# Shaping a nanobody against a SiaC family protein

An aspartate stands out at this binding site, a negative charge beside a largely hydrophobic patch of helical surface. It belongs to the target, a SiaC family regulatory phosphoprotein domain-containing protein from Flavobacteriales. All structures and binding effects here are computed rather than measured, so they may be mistaken.

Target sequence: MDNNLSNNLLIKEGKNTPKVVGNTNLSELIFKGNSYPENVLQFYTPIFNWIEELKNEKNEITVDCQFYYIASSSVIAFLKLLQKVESTFEKENIKFIWKYEEGDDDIKKIGQDYSTILNTPIEIIEVEES

Starting nanobody: DVQLQASGGGSVQAGGSLRLSCVASQNLGTDVVRGWYRQVPGSQRERVALIFFGLPFYAGSVEGRFTISRDNAKNSIYLQMNNLKPEDSAVYYCRAEEGDVYWGQGTQVTVSS

Backbone model:
């Protein structure tokens, strides 16, 4: 089996979609921006696929998220993505980081809701407003 | 302030069914995580079932036997508990997280063998 089949994931920030970087060598998946795509399934499917392929090369993952706005359909899709991570990697090898800007109680609440639902601890971090 | 009132507990024989209800004092949006926890004396409350945007999430020990649902018109959530086992015996508490965490008073479920 060829260990070089995994590739990095790069989704540039769009009008309604965040920047997404999946770094295979570092086992990092990073989201930054807004998420309200017209077709939520179409946007998130490549990211699910990347997570599935990462497990062929790595036994750990860090998911680092900073959303400024996230629509209800994306909130649900992202929760399912985090659950996919939980079913793909061992709990002790997963790190979830949820960043919210100071004063953004709506984004903070979503991170708290995910922490309530998921089995893996989420590090919820307040960051400076930019 | 949200007040939650749980009801529907009781005693049943193993294999039996019960349906718990939890009424909230105000309308809560689908983006509010609501659900059920249970506690036996001397233990911490444990998650049983949650509902978020209409999607259910279950503890492994109850999956396939319990069903959580909601009725927005009645500000209520429900827990249908089928094929009950003695280890399901506990005080069941409903919970809602709207800014703060709110708990109901609890309702006793006792399953005899």
């Amino acid at each position: 089996m060829d260990n070089n089949l995994s590739n990095n994931l790069l989704i540039k920030e769009g009008k309604n979609t965040p920047k997404v970087v999946g770094n295979t060598n570092l086992s990092e998946l990073i989201f930054k921006g807004n998420s309200y795509p017209e077709n939520v399934l179409q946007f998130y499917t490549p990211i699910f696929n990347w997570i599935e392929e990462l497990k062929n090369e790595k036994n750990e993952i860090t998911v680092d998220c900073q959303f400024y706005y996230i629509a209800s359909s994306s909130v649900i899709a992202f929760l399912k993505l985090l659950q996919k991570v939980e079913s793909t990697f061992e709990k002790e090898n997963i790190k979830f980081i949820w960043k919210y800007e100071e004063g953004d109680d709506d984004i903070k609440k979503i991170g708290q809701d995910y922490s309530t639902i998921l089995n893996t601890p989420i590090e919820i971090i307040e960051v400076e407003e930019s | 302030d949200v007040q939650l009132q749980a009801s529907g507990g009781g005693s049943v024989q193993a294999g039996g069914s019960l349906r718990l209800s939890c009424v909230a004092s105000q309308n809560l949006g689908t983006d509010v995580v609501r659900g059920w926890y249970r506690q036996v004396p001397g233990s911490q409350r444990e998650r049983v079932a949650l509902i978020f945007f209409g999607l259910p999430f279950y503890a492994g020990s109850v999956e396939g036997r319990f069903t959580i649902s909601r009725d927005n018109a009645k500000n209520s959530i429900y827990l249908q508990m089928n094929n009950l086992k003695p280890e399901d015996s506990a005080v069941y508490y409903c919970r809602a997280e709207e800014g703060d965490v709110y708990w109901g008073q609890g309702t006793q479920v006792t399953v005899s063998s």

Residues are numbered sequentially along each chain, not by an antibody scheme. The aspartate is target D113, and the binder's V33, F52 and E97 lie around it. Binder L50, F52, F53 and F57, all in CDR2, cover the patch formed by target V75, I76, L79 and I117.

## 1. F52->Y

Q: What happens when binder F52, in CDR2, gains a hydroxyl?

A: The variant is predicted to bind far better and becomes the running best. Tyrosine keeps the ring's contacts with target V75, L79, D113 and I117 and adds a hydrogen bond to D113. It probably suits both sides of the site, offering a ring to the hydrophobic residues and a donor to the carboxylate.

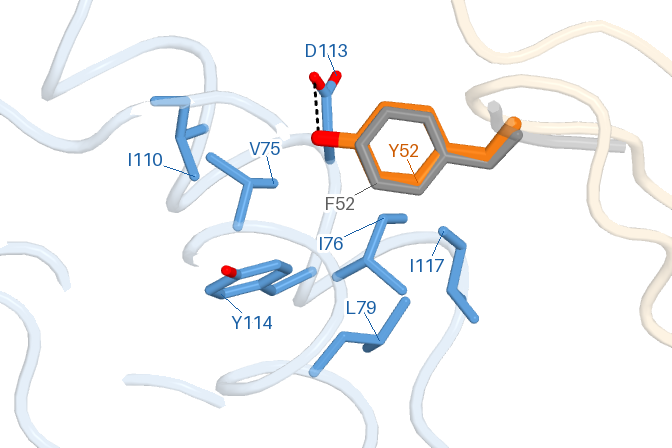
F52->Y, with the old side chain gray, the new one orange, and target residues including V75, L79, D113 and I117 blue. Only one of the repeated predictions is pictured each time, with dashes for its possible hydrogen bonds; the text goes by what most predictions agree on, which may be fewer bonds.

## 2. Y52->L

Q: How does leucine compare with the binder's new tyrosine?

A: It underperforms badly in silico, so Y52 stays. No reliable pose emerges, leaving the new contacts unknown, but leucine has neither the ring nor the hydroxyl that met target D113.

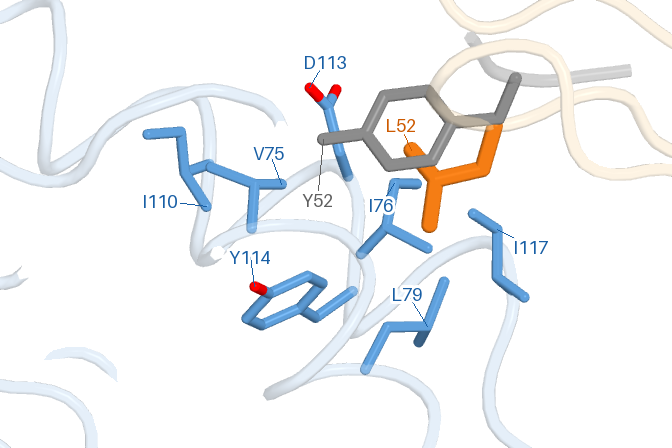
Y52->L, laid onto the earlier pose, beside target V75, L79, D113 and I117.

## 3. R95->L

Q: In the binder's CDR3, what comes of trading charged R95 for leucine?

A: The mutation is predicted to diminish binding sharply and is dropped. Arginine only grazes target T116, and leucine makes no lasting target contact. So small a change in contact does not explain the loss.

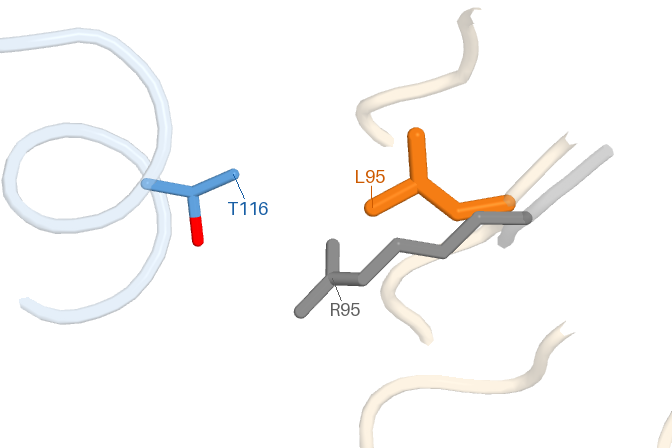
R95->L near target T116.

## 4. R95->N

Q: What if binder R95 becomes a polar, neutral asparagine?

A: Predicted binding is again far worse, and R95 is retained. Asparagine has no stable contact with the target, although binder E97 now rests against target T116. Since both replacements fare poorly, arginine may support the binder's own structure or charge balance.

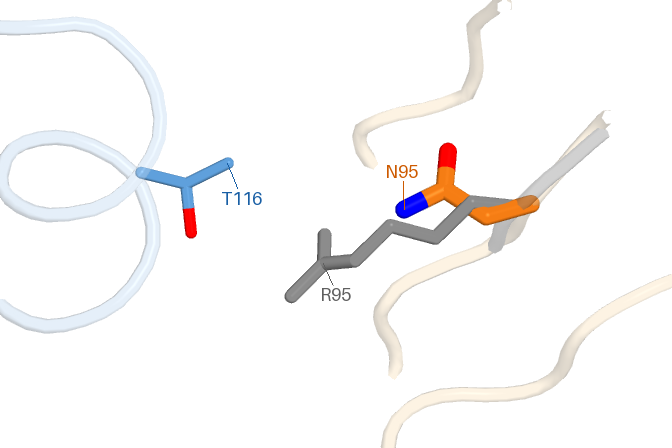
R95->N near target T116.

## 5. Y52->I

Q: How does beta-branched isoleucine fare at binder position 52?

A: It underperforms the running best by a wide margin in silico and is discarded. The complex cannot be placed with confidence. Isoleucine is hydrophobic, but its side chain cannot hydrogen-bond to target D113 and probably fits differently from a flat ring.

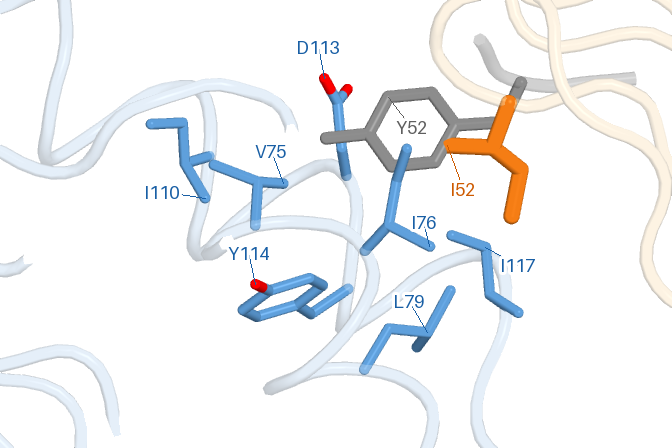
Y52->I among target V75, L79, D113 and I117.

## 6. Y52->W

Q: What does a larger aromatic, tryptophan, do in place of binder Y52?

A: It is predicted to bind far worse, so tyrosine remains. Tryptophan still touches target V75, L79, D113 and I117 and also reaches Y114, but the hydrogen bond to D113 disappears. Together with the phenylalanine comparison, this suggests that a well-placed hydroxyl matters more than extra ring surface.

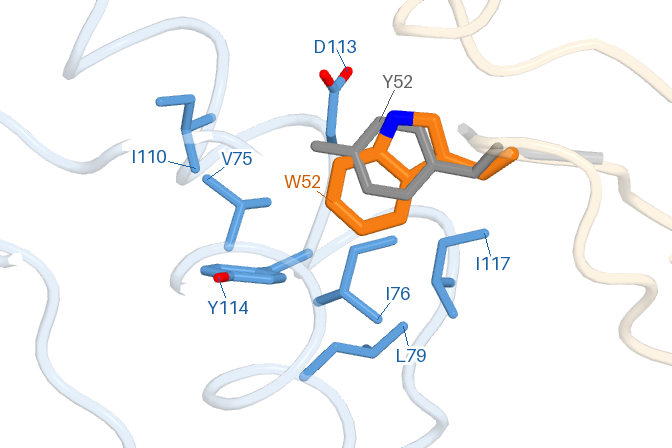
Y52->W among target V75, L79, D113, Y114 and I117.

## 7. Y52->R

Q: Suppose binder Y52 becomes a positively charged arginine?

A: Predicted binding falls steeply, and the running best is unchanged. Arginine could in principle pair with target D113, but there is no trustworthy pose to show it. Placing a charge among hydrophobic residues may cost more than such a pair returns.

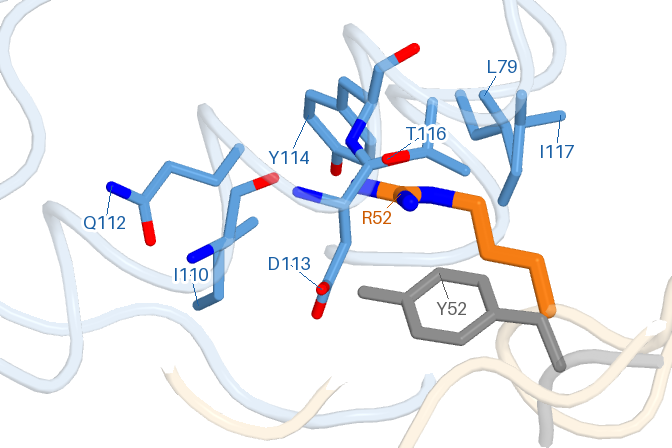
Y52->R, laid onto the earlier pose, beside target L79, D113, Y114 and I117.

## 8. L50->V

Q: Elsewhere in CDR2, what follows from shortening binder L50 to valine?

A: The variant is predicted to bind worse, so L50 is kept. Leucine lies against target T116 and I117, whereas valine reaches only I117. The longer side chain appears necessary to span both.

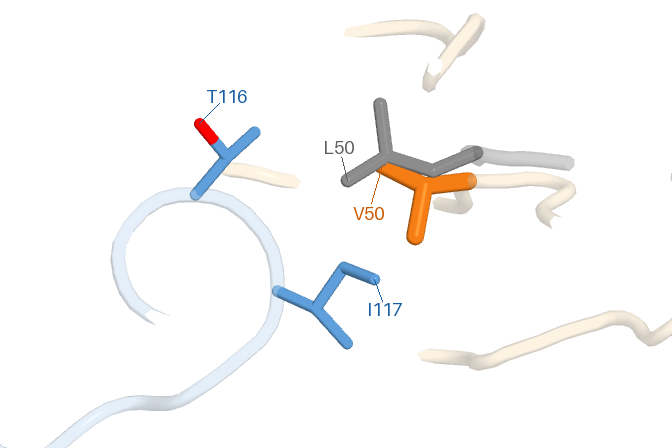
L50->V beside target T116 and I117.

## 9. E97->S

Q: What is the effect of a small, neutral serine in place of E97 in the binder's CDR3?

A: This mutation is predicted to boost binding and joins Y52 in the running best. Glutamate hydrogen-bonds to target T116 but brings its negative charge close to D113, while serine merely brushes T116. Relief from repulsion plausibly outweighs the lost bond.

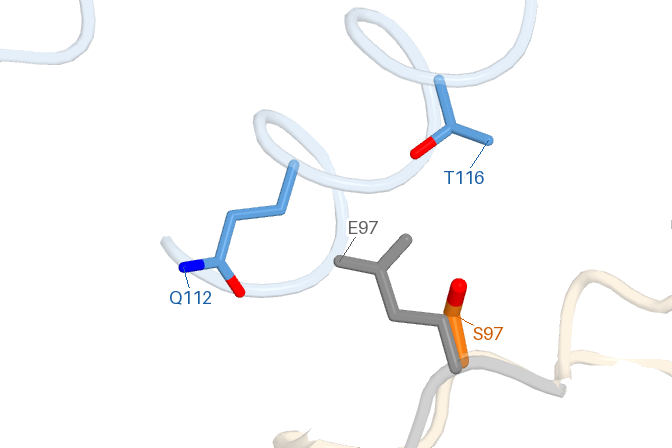
E97->S near target Q112 and T116.

## 10. Y52->K

Q: With S97 in place, how does lysine do at binder position 52?

A: It underperforms heavily in silico and is set aside. As with arginine, the pose is uncertain. A flexible, charged chain seems a poor substitute for a ring that sits against target V75, L79 and I117.

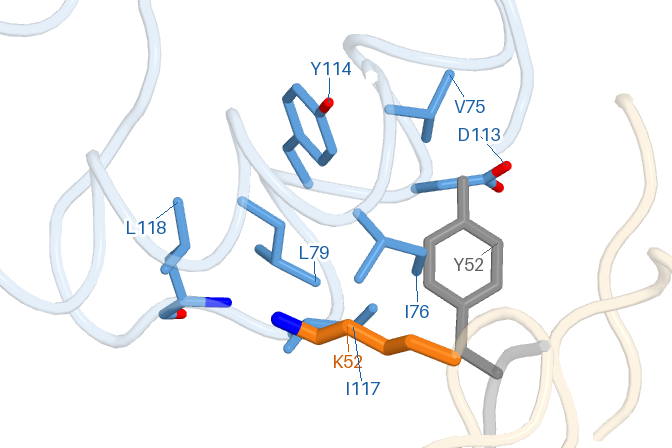
Y52->K, laid onto the earlier pose, beside target V75, L79, D113 and I117.

## 11. G54->D

Q: What happens when G54 in the binder's CDR2 becomes aspartate?

A: The variant outperforms the running best in silico and replaces it. Neither residue makes a sustained target contact, so the contacts offer no explanation. An effect on loop shape or longer-range electrostatics is possible.

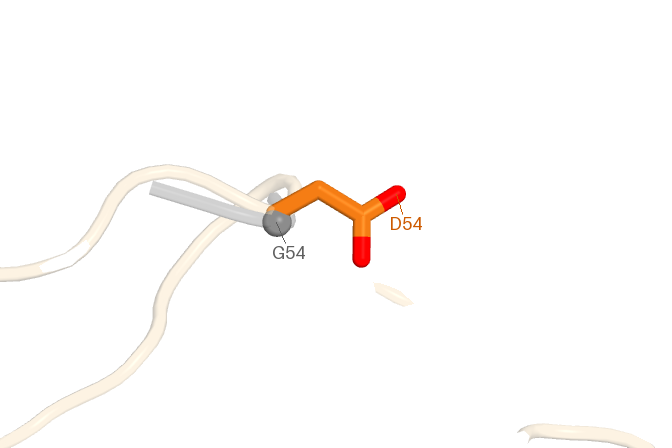
G54->D, with no target residue close enough to draw.

## 12. Y52->V

Q: In this altered loop, how does compact valine compare with binder Y52?

A: It is predicted to bind much worse, and Y52 carries on. In the running best, tyrosine contacts target V75, L79, Y114 and I117 and both touches and hydrogen-bonds to D113. Valine yields no dependable pose and is probably too short to cover that surface.

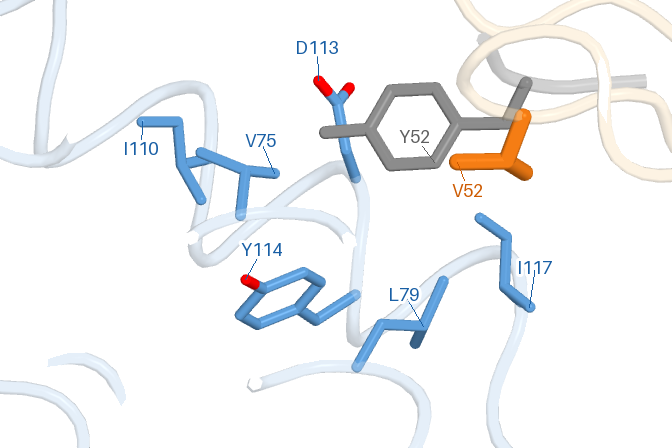
Y52->V, laid onto the earlier pose, beside target V75, L79, D113, Y114 and I117.

## 13. D31->L

Q: In the binder's CDR1, what comes of replacing acidic D31 with leucine?

A: The mutation is predicted to diminish binding greatly, so D31 stays. Its backbone hydrogen bond to target K109 vanishes, and leucine finds no steady partner. Binder R47 also loses its bond to the target's L118 backbone, binder F53 leaves target S72, and binder Y52 picks up target I76. These scattered changes suggest that the whole binder shifts.

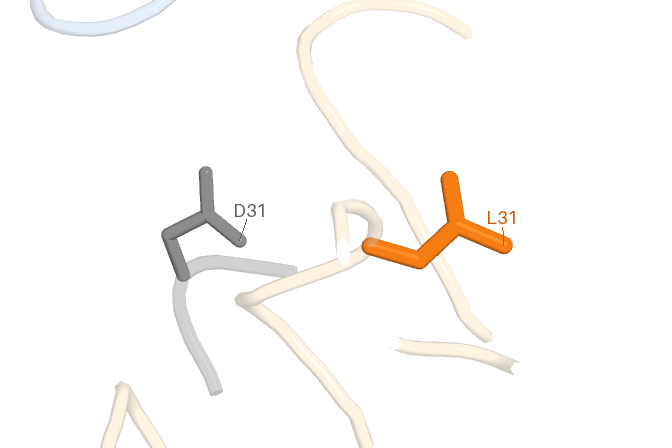
D31->L, with the old binder laid onto the new pose and no target residue close enough to draw.

## 14. S97->W

Q: How does the binder respond to a large tryptophan at position 97?

A: It underperforms markedly in silico, and S97 is retained. Serine, by now in faint contact with target D113, gives way to a ring pressed against target T116. The added bulk may disturb CDR3 or the way the binder sits.

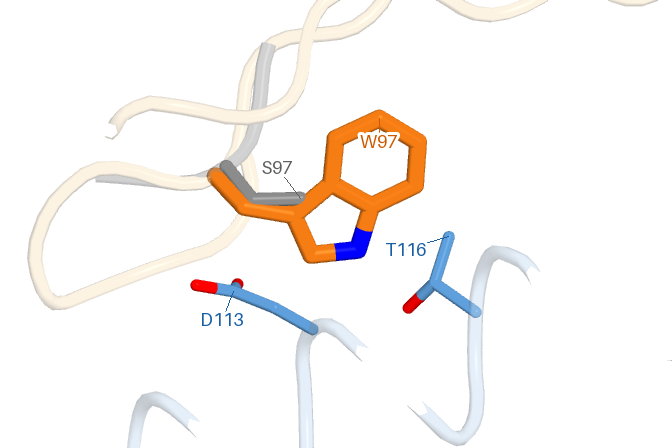
S97->W near target D113 and T116.

## 15. S97->G

Q: What if binder S97 loses its side chain altogether?

A: Predicted binding is far worse, so serine remains. Glycine makes no consistent target contact. Binder D31 gains a salt bridge with target K109, and binder E98 meets K109 too, but also comes near the like-charged target D113. A looser loop may therefore bring back the repulsion that E97->S seemed to relieve.

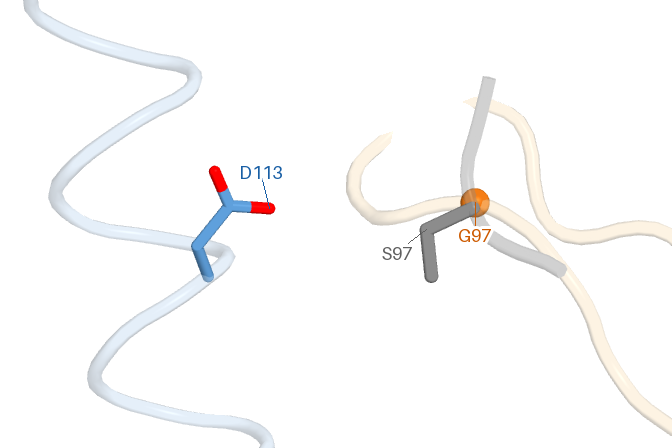
S97->G near target D113.

## What this target wants

The best design overall carries F52->Y + G54->D + E97->S and is predicted to bind far better than the start, with a confidently modelled interface.

Final sequence: DVQLQASGGGSVQAGGSLRLSCVASQNLGTDVVRGWYRQVPGSQRERVALIYFDLPFYAGSVEGRFTISRDNAKNSIYLQMNNLKPEDSAVYYCRASEGDVYWGQGTQVTVSS

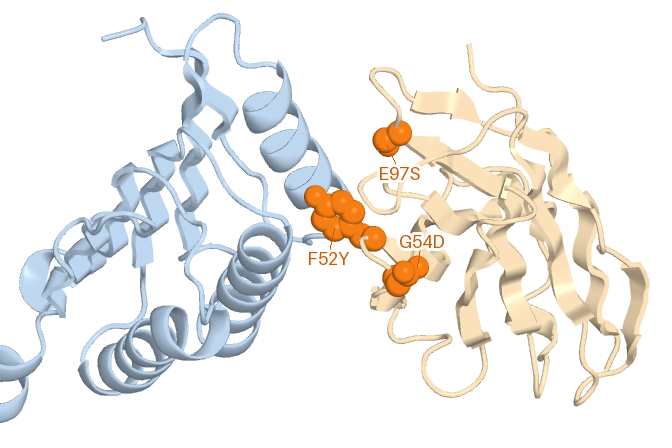
The whole final complex, with the target pale blue, the binder pale orange, and the side chains changed by F52->Y + G54->D + E97->S as orange spheres.

Above all, the predictions favor tyrosine at binder position 52, where it covers the hydrophobic patch and hydrogen-bonds to target D113. They also prefer leucine to valine at 50, small polar serine at 97 and aspartate at 31. Binder D54 and R95 are favored for reasons that the contacts leave open.

The rest of the modelled interface is untested by mutation. Binder V33 lies against target D113 and I117, while hydrophobic binder F53, L55 and F57 cover the target helix from S72 to Q83. The binder's framework R47 hydrogen-bonds to target N119 and the backbone of T116, I117 and L118.

The predictions argue against aliphatic, positively charged or oversized side chains at binder position 52, against tryptophan or glycine at 97, and against bringing an acidic side chain close to target D113.